Q: The target is a DUF7344 domain-containing protein from Halobacteria, possibly a single domain of it: MSFNSPNEQKWAERWDQLFDVLSAEPRREIIISLRDAPPDQRVPLPDAAESPNQSMDSETLAIKLRHHHLPKLADVGYVHWESEPFCAQRGPNFAEAEFIVEKVFESIEEIPDSLLKNCRVLGELGADD

The starting binder is a nanobody of 118 residues: EVQLVESGGGVVQPGGSLRLSCAASGFTLKNYNMAWYRQAAGIERELIASISIAGITDYVDSVKGRFTISRDNSENTMYLQMNSLRAEDTGLYYCARLTYRHMEPVYWGQGTLVTVSS

Predicted structure:
């Protein structure tokens, strides 16, 4: 059996990094905000990371963005960000994160109900109000 | 590159029907919230109909029951079927791709003119 080839290990680590980035709602919101915007446009923060399903205030979110979420997104090349003005834009590897978002949206009808209850996209904007 | 191209506008008598098309390129239409806006002379563009990623439609009161928004994902095209047209429906009709967060338009087509003449 082929074992621990550099390419196979690097592939697995890259997928782990992708799913780790997608494991937090603020990071997913930034990715979707950038996907919605033109490719070269910057999006304002913390607004682009806010979620209607979260009750965290903007000041607390901004602290977590600066110290945790944005560094994590930047480390994998999905996002570039600046402190002043506080904004984000697509990084060189953004297409990796975008790929997953597009596949989820394409498969919306197949998603198990347990994942639908608290997802803004899957719960349809405005439909559950 | 993202493009939206409207077609199907024209001159029609009151009570008539038109079907507008919005051909999308550069993205998969079903993966985005989409809408039709209308602009009458001297007025800002107004949202008239929307369709969400999940296919949920919504309409302003003035067009409910007369207009139907739909999409054909195999053609990457959105439609607006307009029935029982009235003079006040005259205007420039735009399709738009919206953000999922706030349903805000980001990309617009160039518009197609609908004239309902009495």

Where do the two meet?

A: The site combines target helices, carrying Glu29, Ile32, Arg35, Asp36, Glu102, Phe105, Glu106 and Ile108, with loops around Pro38, Pro52 and Val121. It offers both charged groups and hydrophobic surface, and all three of the nanobody's binding loops, CDR1 to CDR3, touch it. Numbering is sequential along each chain, not an antibody scheme. All structures and binding effects here are computed, not measured. Each design is compared with the template, the best sequence up to that point.

Q: What happens with isoleucine 53 to serine in CDR2, together with tyrosine 100 to aspartate in CDR3?

A: Predicted affinity falls sharply, and no reliable bound structure emerges. In the template, Ile53 rests against the target's Phe105 and Ile108. Tyr100 lies against the target's Ile32, Arg120 and Val121 and hydrogen-bonds to Glu29. Both edits remove hydrophobic surface, and aspartate would bring a negative charge near the target's Glu29 and Asp36. Either edit could be responsible.

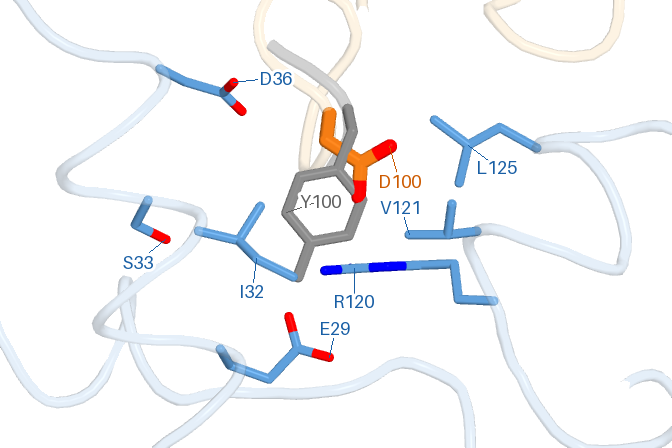
Tyrosine 100 to aspartate, laid onto the template's pose, with the old side chain gray, the new one orange and target residues including Glu29, Ile32 and Asp36 blue. Each close-up shows one of several predicted models, with close polar atoms joined by dashes; the description keeps to bonds found in a majority of the models.

Q: What about alanine 54 to phenylalanine in CDR2?

A: Predicted binding is about the same, so the template keeps alanine. Ala54 only grazes the target's Ile108, whereas the phenyl ring packs against both Ile108 and Leu125. The contacts do not explain why this extra packing brings no gain.

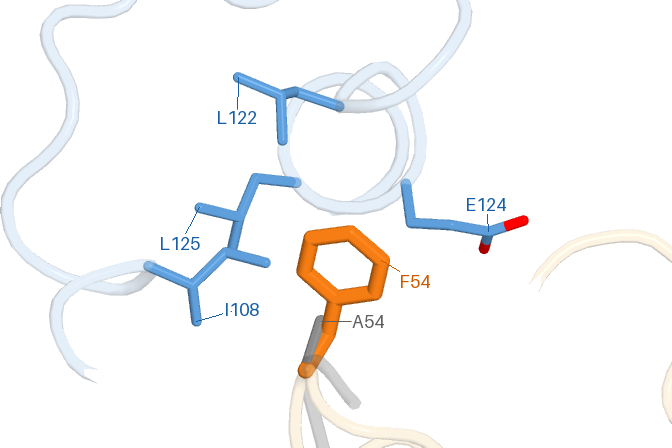
Alanine 54 to phenylalanine, beside the target's Ile108 and Leu125.

Q: And tyrosine 100 to lysine with arginine 101 to tyrosine, both in CDR3?

A: This design is expected to be a weaker binder. Lys100 keeps the backbone hydrogen bond to the target's Asp36 and touches Ile32 and Leu125, but loses the contacts with Glu29, Arg120 and Val121. At binder position 101, a salt bridge to the target's Glu29 becomes a hydrogen bond, and bonds to the backbone of Asp47 and Glu50 give way to packing on Ser51 and Pro52. The cost may come from the lost ring, the lost charge pair or both.

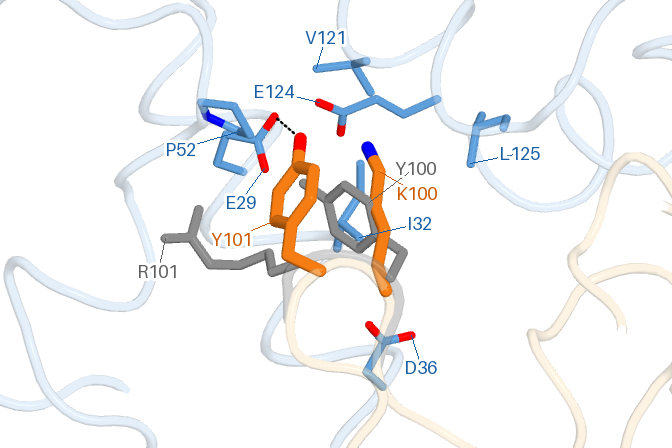
Tyrosine 100 to lysine and arginine 101 to tyrosine, with the target's Glu29, Ile32, Asp36 and Pro52.

Q: How does isoleucine 56 to threonine in CDR2 fare?

A: Predicted affinity is essentially unchanged, and the edit is not kept. Neither residue makes a lasting contact with the target, which probably explains why a smaller, more polar side chain is tolerated.

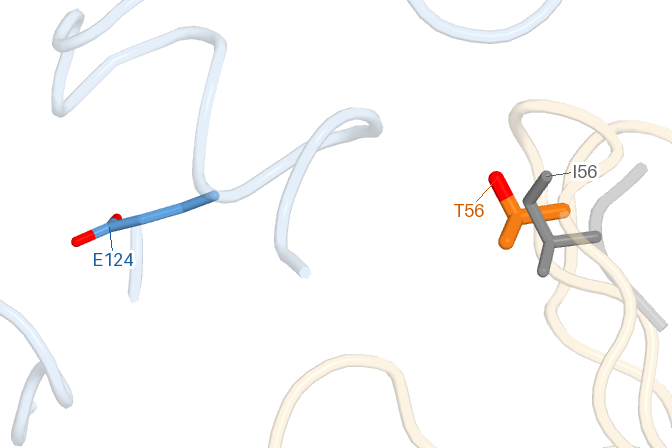
Isoleucine 56 to threonine, with the target's Glu124.

Q: What comes of asparagine 31 to serine in CDR1, plus arginine 97 to lysine in CDR3?

A: The pair is expected to reduce affinity, and the binder's placement becomes uncertain. In the template, Asn31 hydrogen-bonds to the target's Arg35 and Glu102 and touches Phe105 and Glu106, while Arg97 bonds to the backbone of the target's Asp36. Both replacements are shorter and could alter these bonds, but this design cannot separate their effects.

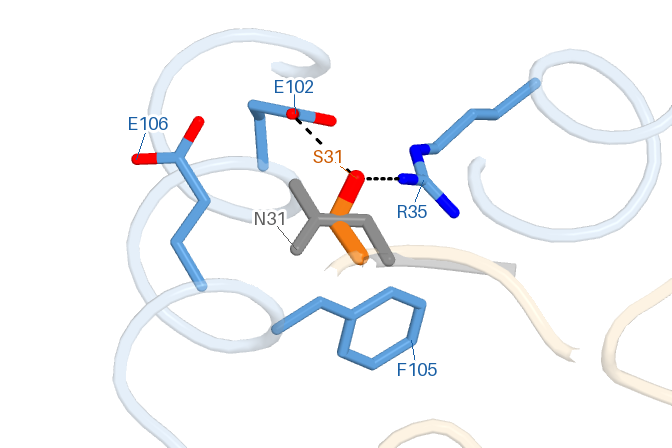
Asparagine 31 to serine, with the target's Arg35, Glu102, Phe105 and Glu106.

Q: What does isoleucine 53 to leucine do?

A: It leaves predicted binding roughly level, so Ile53 stays. Leucine preserves the packing on the target's Phe105 and Ile108 and also reaches Leu125. This hydrophobic patch seems to accept either branching pattern.

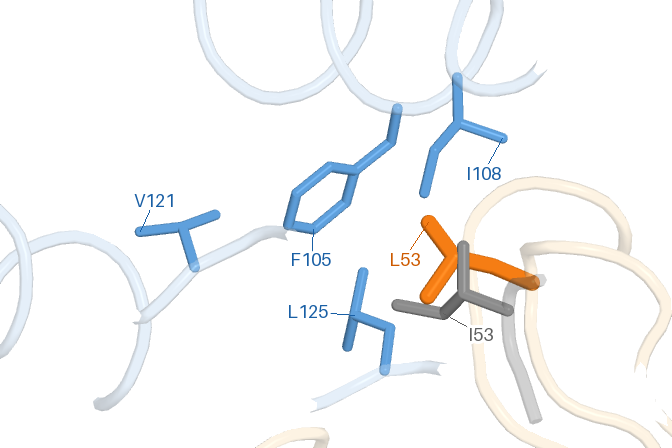
Isoleucine 53 to leucine, near the target's Phe105, Ile108 and Leu125.

Q: And asparagine 31 to serine by itself?

A: Predicted affinity increases, and this design becomes the template. Ser31 retains the backbone hydrogen bond to the target's Arg35, the bond to Glu102 and the packing on Phe105, and adds another hydrogen bond to Arg35. It no longer touches the target's Glu106, which the binder's Thr28 now meets. The compact hydroxyl side chain may fit better between the two charged residues.

This also points to Lys97 as the liability in the earlier pair. Lysine keeps arginine's charge but lacks its reach and its flat, hydrogen-bonding guanidinium group.

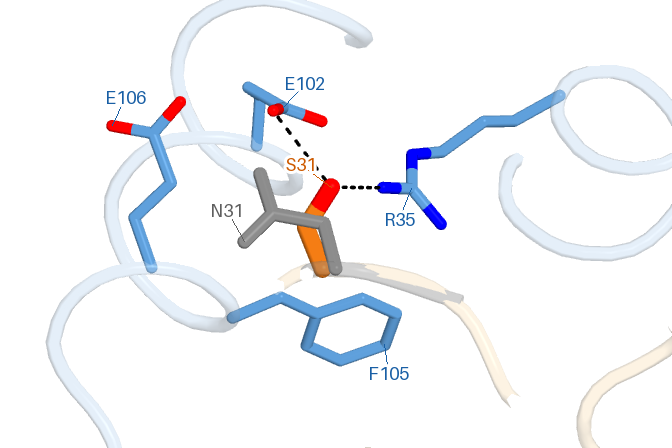
Asparagine 31 to serine, among the target's Arg35, Glu102 and Phe105.

Q: At the same position, what about serine 31 to lysine?

A: Predicted binding is much weaker, with no dependable pose to inspect. Lysine might seem a natural partner for the target's Glu102, but serine also bonds to the target's Arg35. A long, positive side chain probably crowds that spot and repels the arginine.

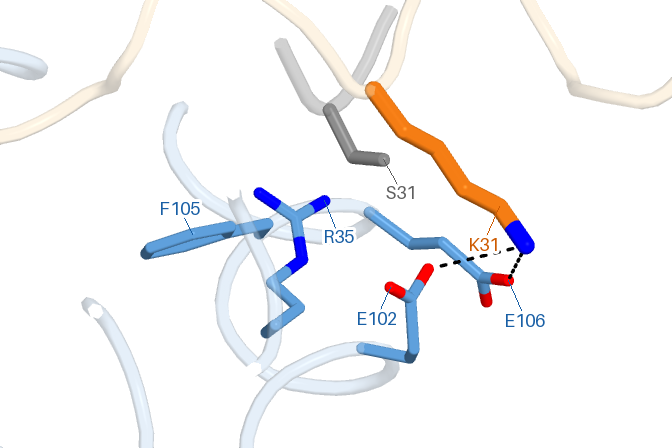
Serine 31 to lysine, with the target's Arg35, Glu102 and Glu106.

Q: What is the effect of valine 106 to histidine in CDR3?

A: Predicted affinity decreases greatly. The binder's Val106 sits against the target's Pro38, a pairing of two small nonpolar side chains. A larger, polar imidazole ring may not fit there, though the new complex is too uncertain to show it.

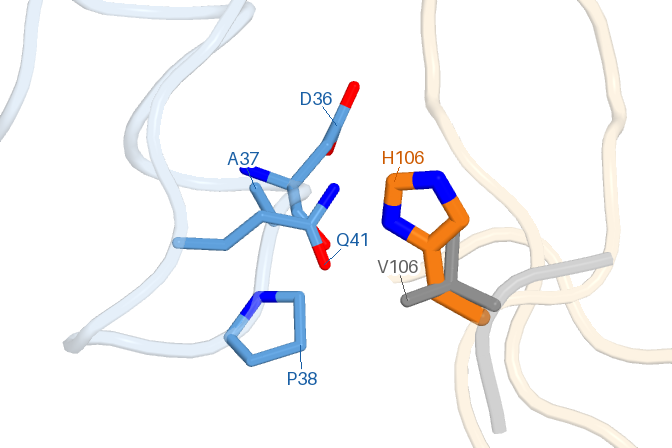
Valine 106 to histidine, near the target's Asp36, Ala37, Pro38 and Gln41.

Q: How about glutamate 104 to threonine, also in CDR3?

A: This edit is expected to enhance affinity, and it joins Ser31 in the template. Neither side chain holds a steady contact with the target, and the binder's Arg101 even loses its hydrogen bonds to the target backbone at Asp47 and Glu50. The contacts therefore do not explain the gain. Removing a negative charge from a loop that faces an acidic site is one possible reason.

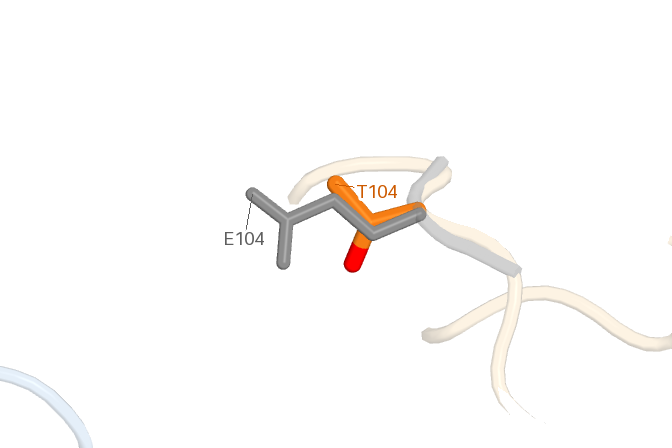
Glutamate 104 to threonine, with no target residue close enough to be drawn.

Q: What happens with arginine 97 to threonine?

A: The design is expected to be a far weaker binder. Arg97 hydrogen-bonds to the backbone of the target's Asp36, while threonine makes no stable contact with the target. Together with the lysine result, this suggests that arginine's length and bonding geometry help anchor CDR3.

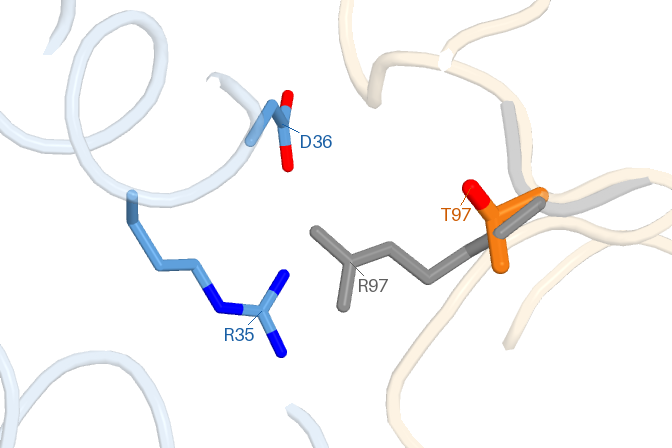
Arginine 97 to threonine, with the target's Arg35 and Asp36.

Q: And tyrosine 100 to glutamine?

A: Predicted affinity falls. In the current template, Tyr100 packs against the target's Ile32 and Phe105 and bonds through its backbone to Asp36. Glutamine keeps all of this, and also touches the target's Val121 and bonds to its backbone. Nearby, the binder's Arg101 trades the target's Pro52 for Ser33 and Asp47, and the binder's Arg97 loses its bond to Asp36. That loss, or the missing aromatic ring, may outweigh the new polar contacts.

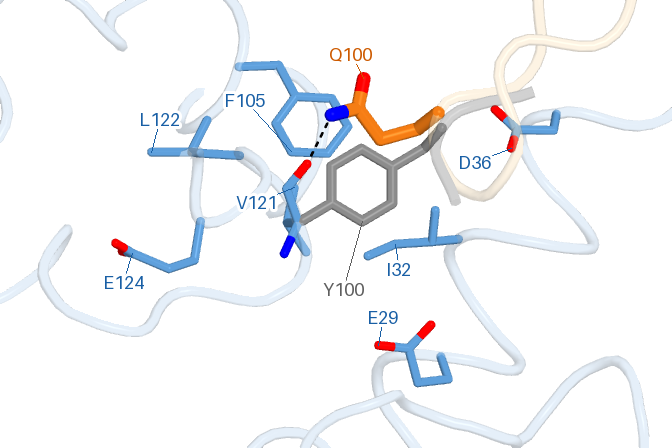
Tyrosine 100 to glutamine, among the target's Ile32, Asp36, Phe105 and Val121.

Q: What of tyrosine 100 to phenylalanine with histidine 102 to tryptophan, both in CDR3?

A: Predicted binding is stronger, and both edits enter the template. Phe100 keeps tyrosine's contacts with the target's Ile32, Phe105 and Asp36 and adds Val121 and Leu122. His102 has no steady partner, whereas Trp102 lies against the target's Pro52. The binder's Met103 also comes to rest on the target's Leu125. A ring without a hydroxyl plausibly suits the hydrophobic cluster, and tryptophan often stacks well on proline, but neither edit can be credited alone.

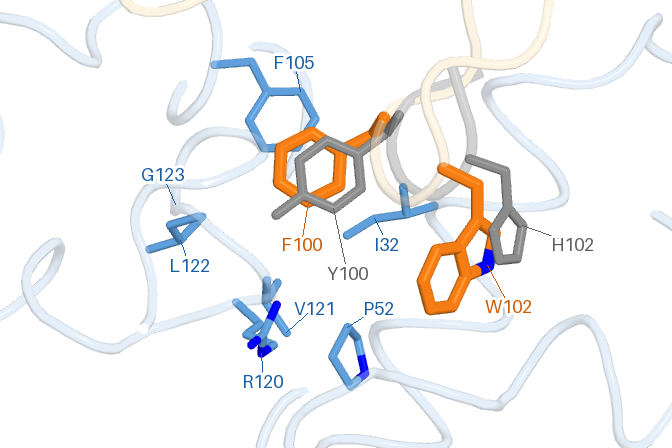
Tyrosine 100 to phenylalanine and histidine 102 to tryptophan, with the target's Ile32, Pro52, Phe105, Val121 and Leu122.

Q: How does isoleucine 53 to leucine do alongside tyrosine 107 to arginine in CDR3?

A: Predicted affinity decreases steeply, and the binder cannot be placed with confidence. In the template, Ile53 meets the target's Phe105 and Ile108, and Tyr107 meets the target's Pro38. Since Leu53 alone is neutral on an earlier template, the likelier cause is Arg107, which replaces a ring against the proline with a flexible, charged chain.

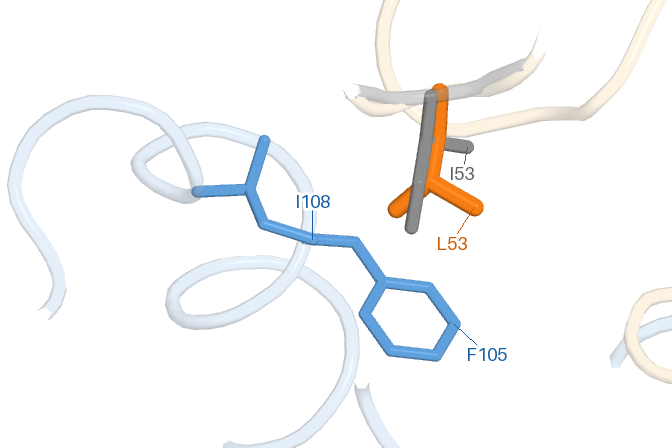
Isoleucine 53 to leucine, laid onto the template's pose beside the target's Phe105 and Ile108.

Q: What about valine 106 to lysine?

A: It is expected to reduce affinity severely, and it yields no trustworthy pose. Like histidine, lysine is larger and more polar than valine, so it probably disrupts the close fit against the target's Pro38.

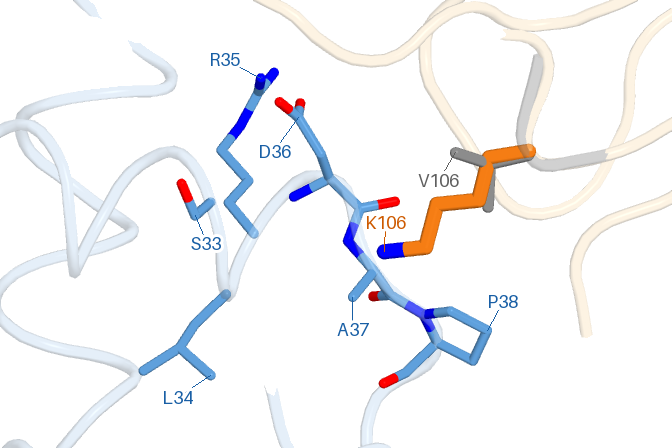
Valine 106 to lysine, laid onto the template's pose near the target's Asp36, Ala37 and Pro38.

Q: And arginine 97 to asparagine with valine 106 to tyrosine?

A: Predicted binding is far weaker, and the bound arrangement is again unresolved. Asparagine is probably too short to make arginine's bond to the target's Asp36, and tyrosine may be too bulky for valine's place on the target's Pro38. Both binder positions are sensitive to single edits, so either or both could account for the loss.

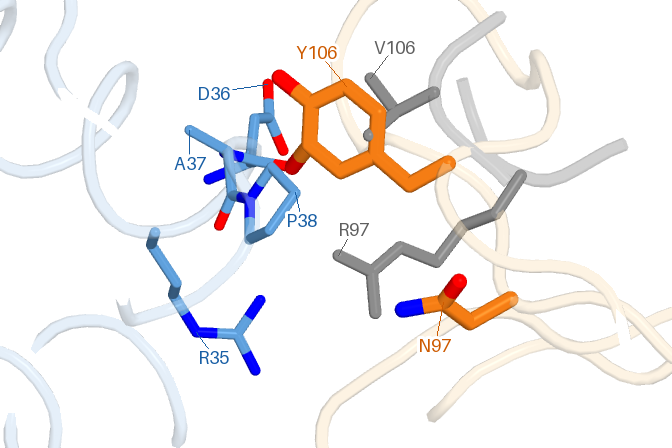
Arginine 97 to asparagine and valine 106 to tyrosine, with the target's Arg35, Asp36 and Pro38.

Q: Which design ranks best overall?

A: The one combining asparagine 31 to serine, tyrosine 100 to phenylalanine, histidine 102 to tryptophan and glutamate 104 to threonine. It is expected to be a much stronger binder than the start, and its interface is predicted with confidence. Its sequence is: EVQLVESGGGVVQPGGSLRLSCAASGFTLKSYNMAWYRQAAGIERELIASISIAGITDYVDSVKGRFTISRDNSENTMYLQMNSLRAEDTGLYYCARLTFRWMTPVYWGQGTLVTVSS

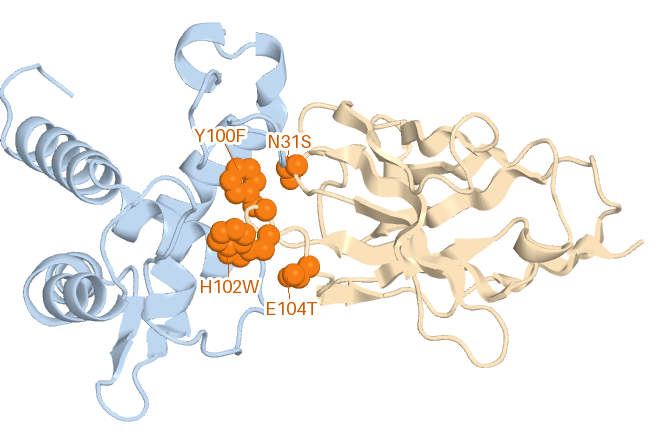
The whole final complex, with the target pale blue, the binder pale orange and the side chains that differ from the start as orange spheres.

Q: So what does this target want from a binder?

A: The predictions favor hydrophobic packing flanked by well-placed hydrogen bonds. Binder position 100 does best with an aromatic ring against the target's Ile32, Phe105, Val121 and Leu122, specifically phenylalanine paired with Trp102 on the target's Pro52. Position 53 takes isoleucine or leucine against the target's Phe105 and Ile108, while compact Val106 and aromatic Tyr107 cover the target's Pro38.

The favored polar anchors are a small Ser31 at the target's Arg35 and Glu102, and a long Arg97 reaching the target's Asp36 backbone. In the best design, the binder's Lys30 and Arg101 also form salt bridges with the target's Glu109 and Glu29, respectively, and neutral threonine is preferred to glutamate at 104.

The predictions argue against lysine at 31, shorter residues at 97, polar or charged replacements for the ring at 100, larger polar residues at 106 and probably arginine at 107. Extra contacts alone, as at 54, do not ensure stronger predicted binding.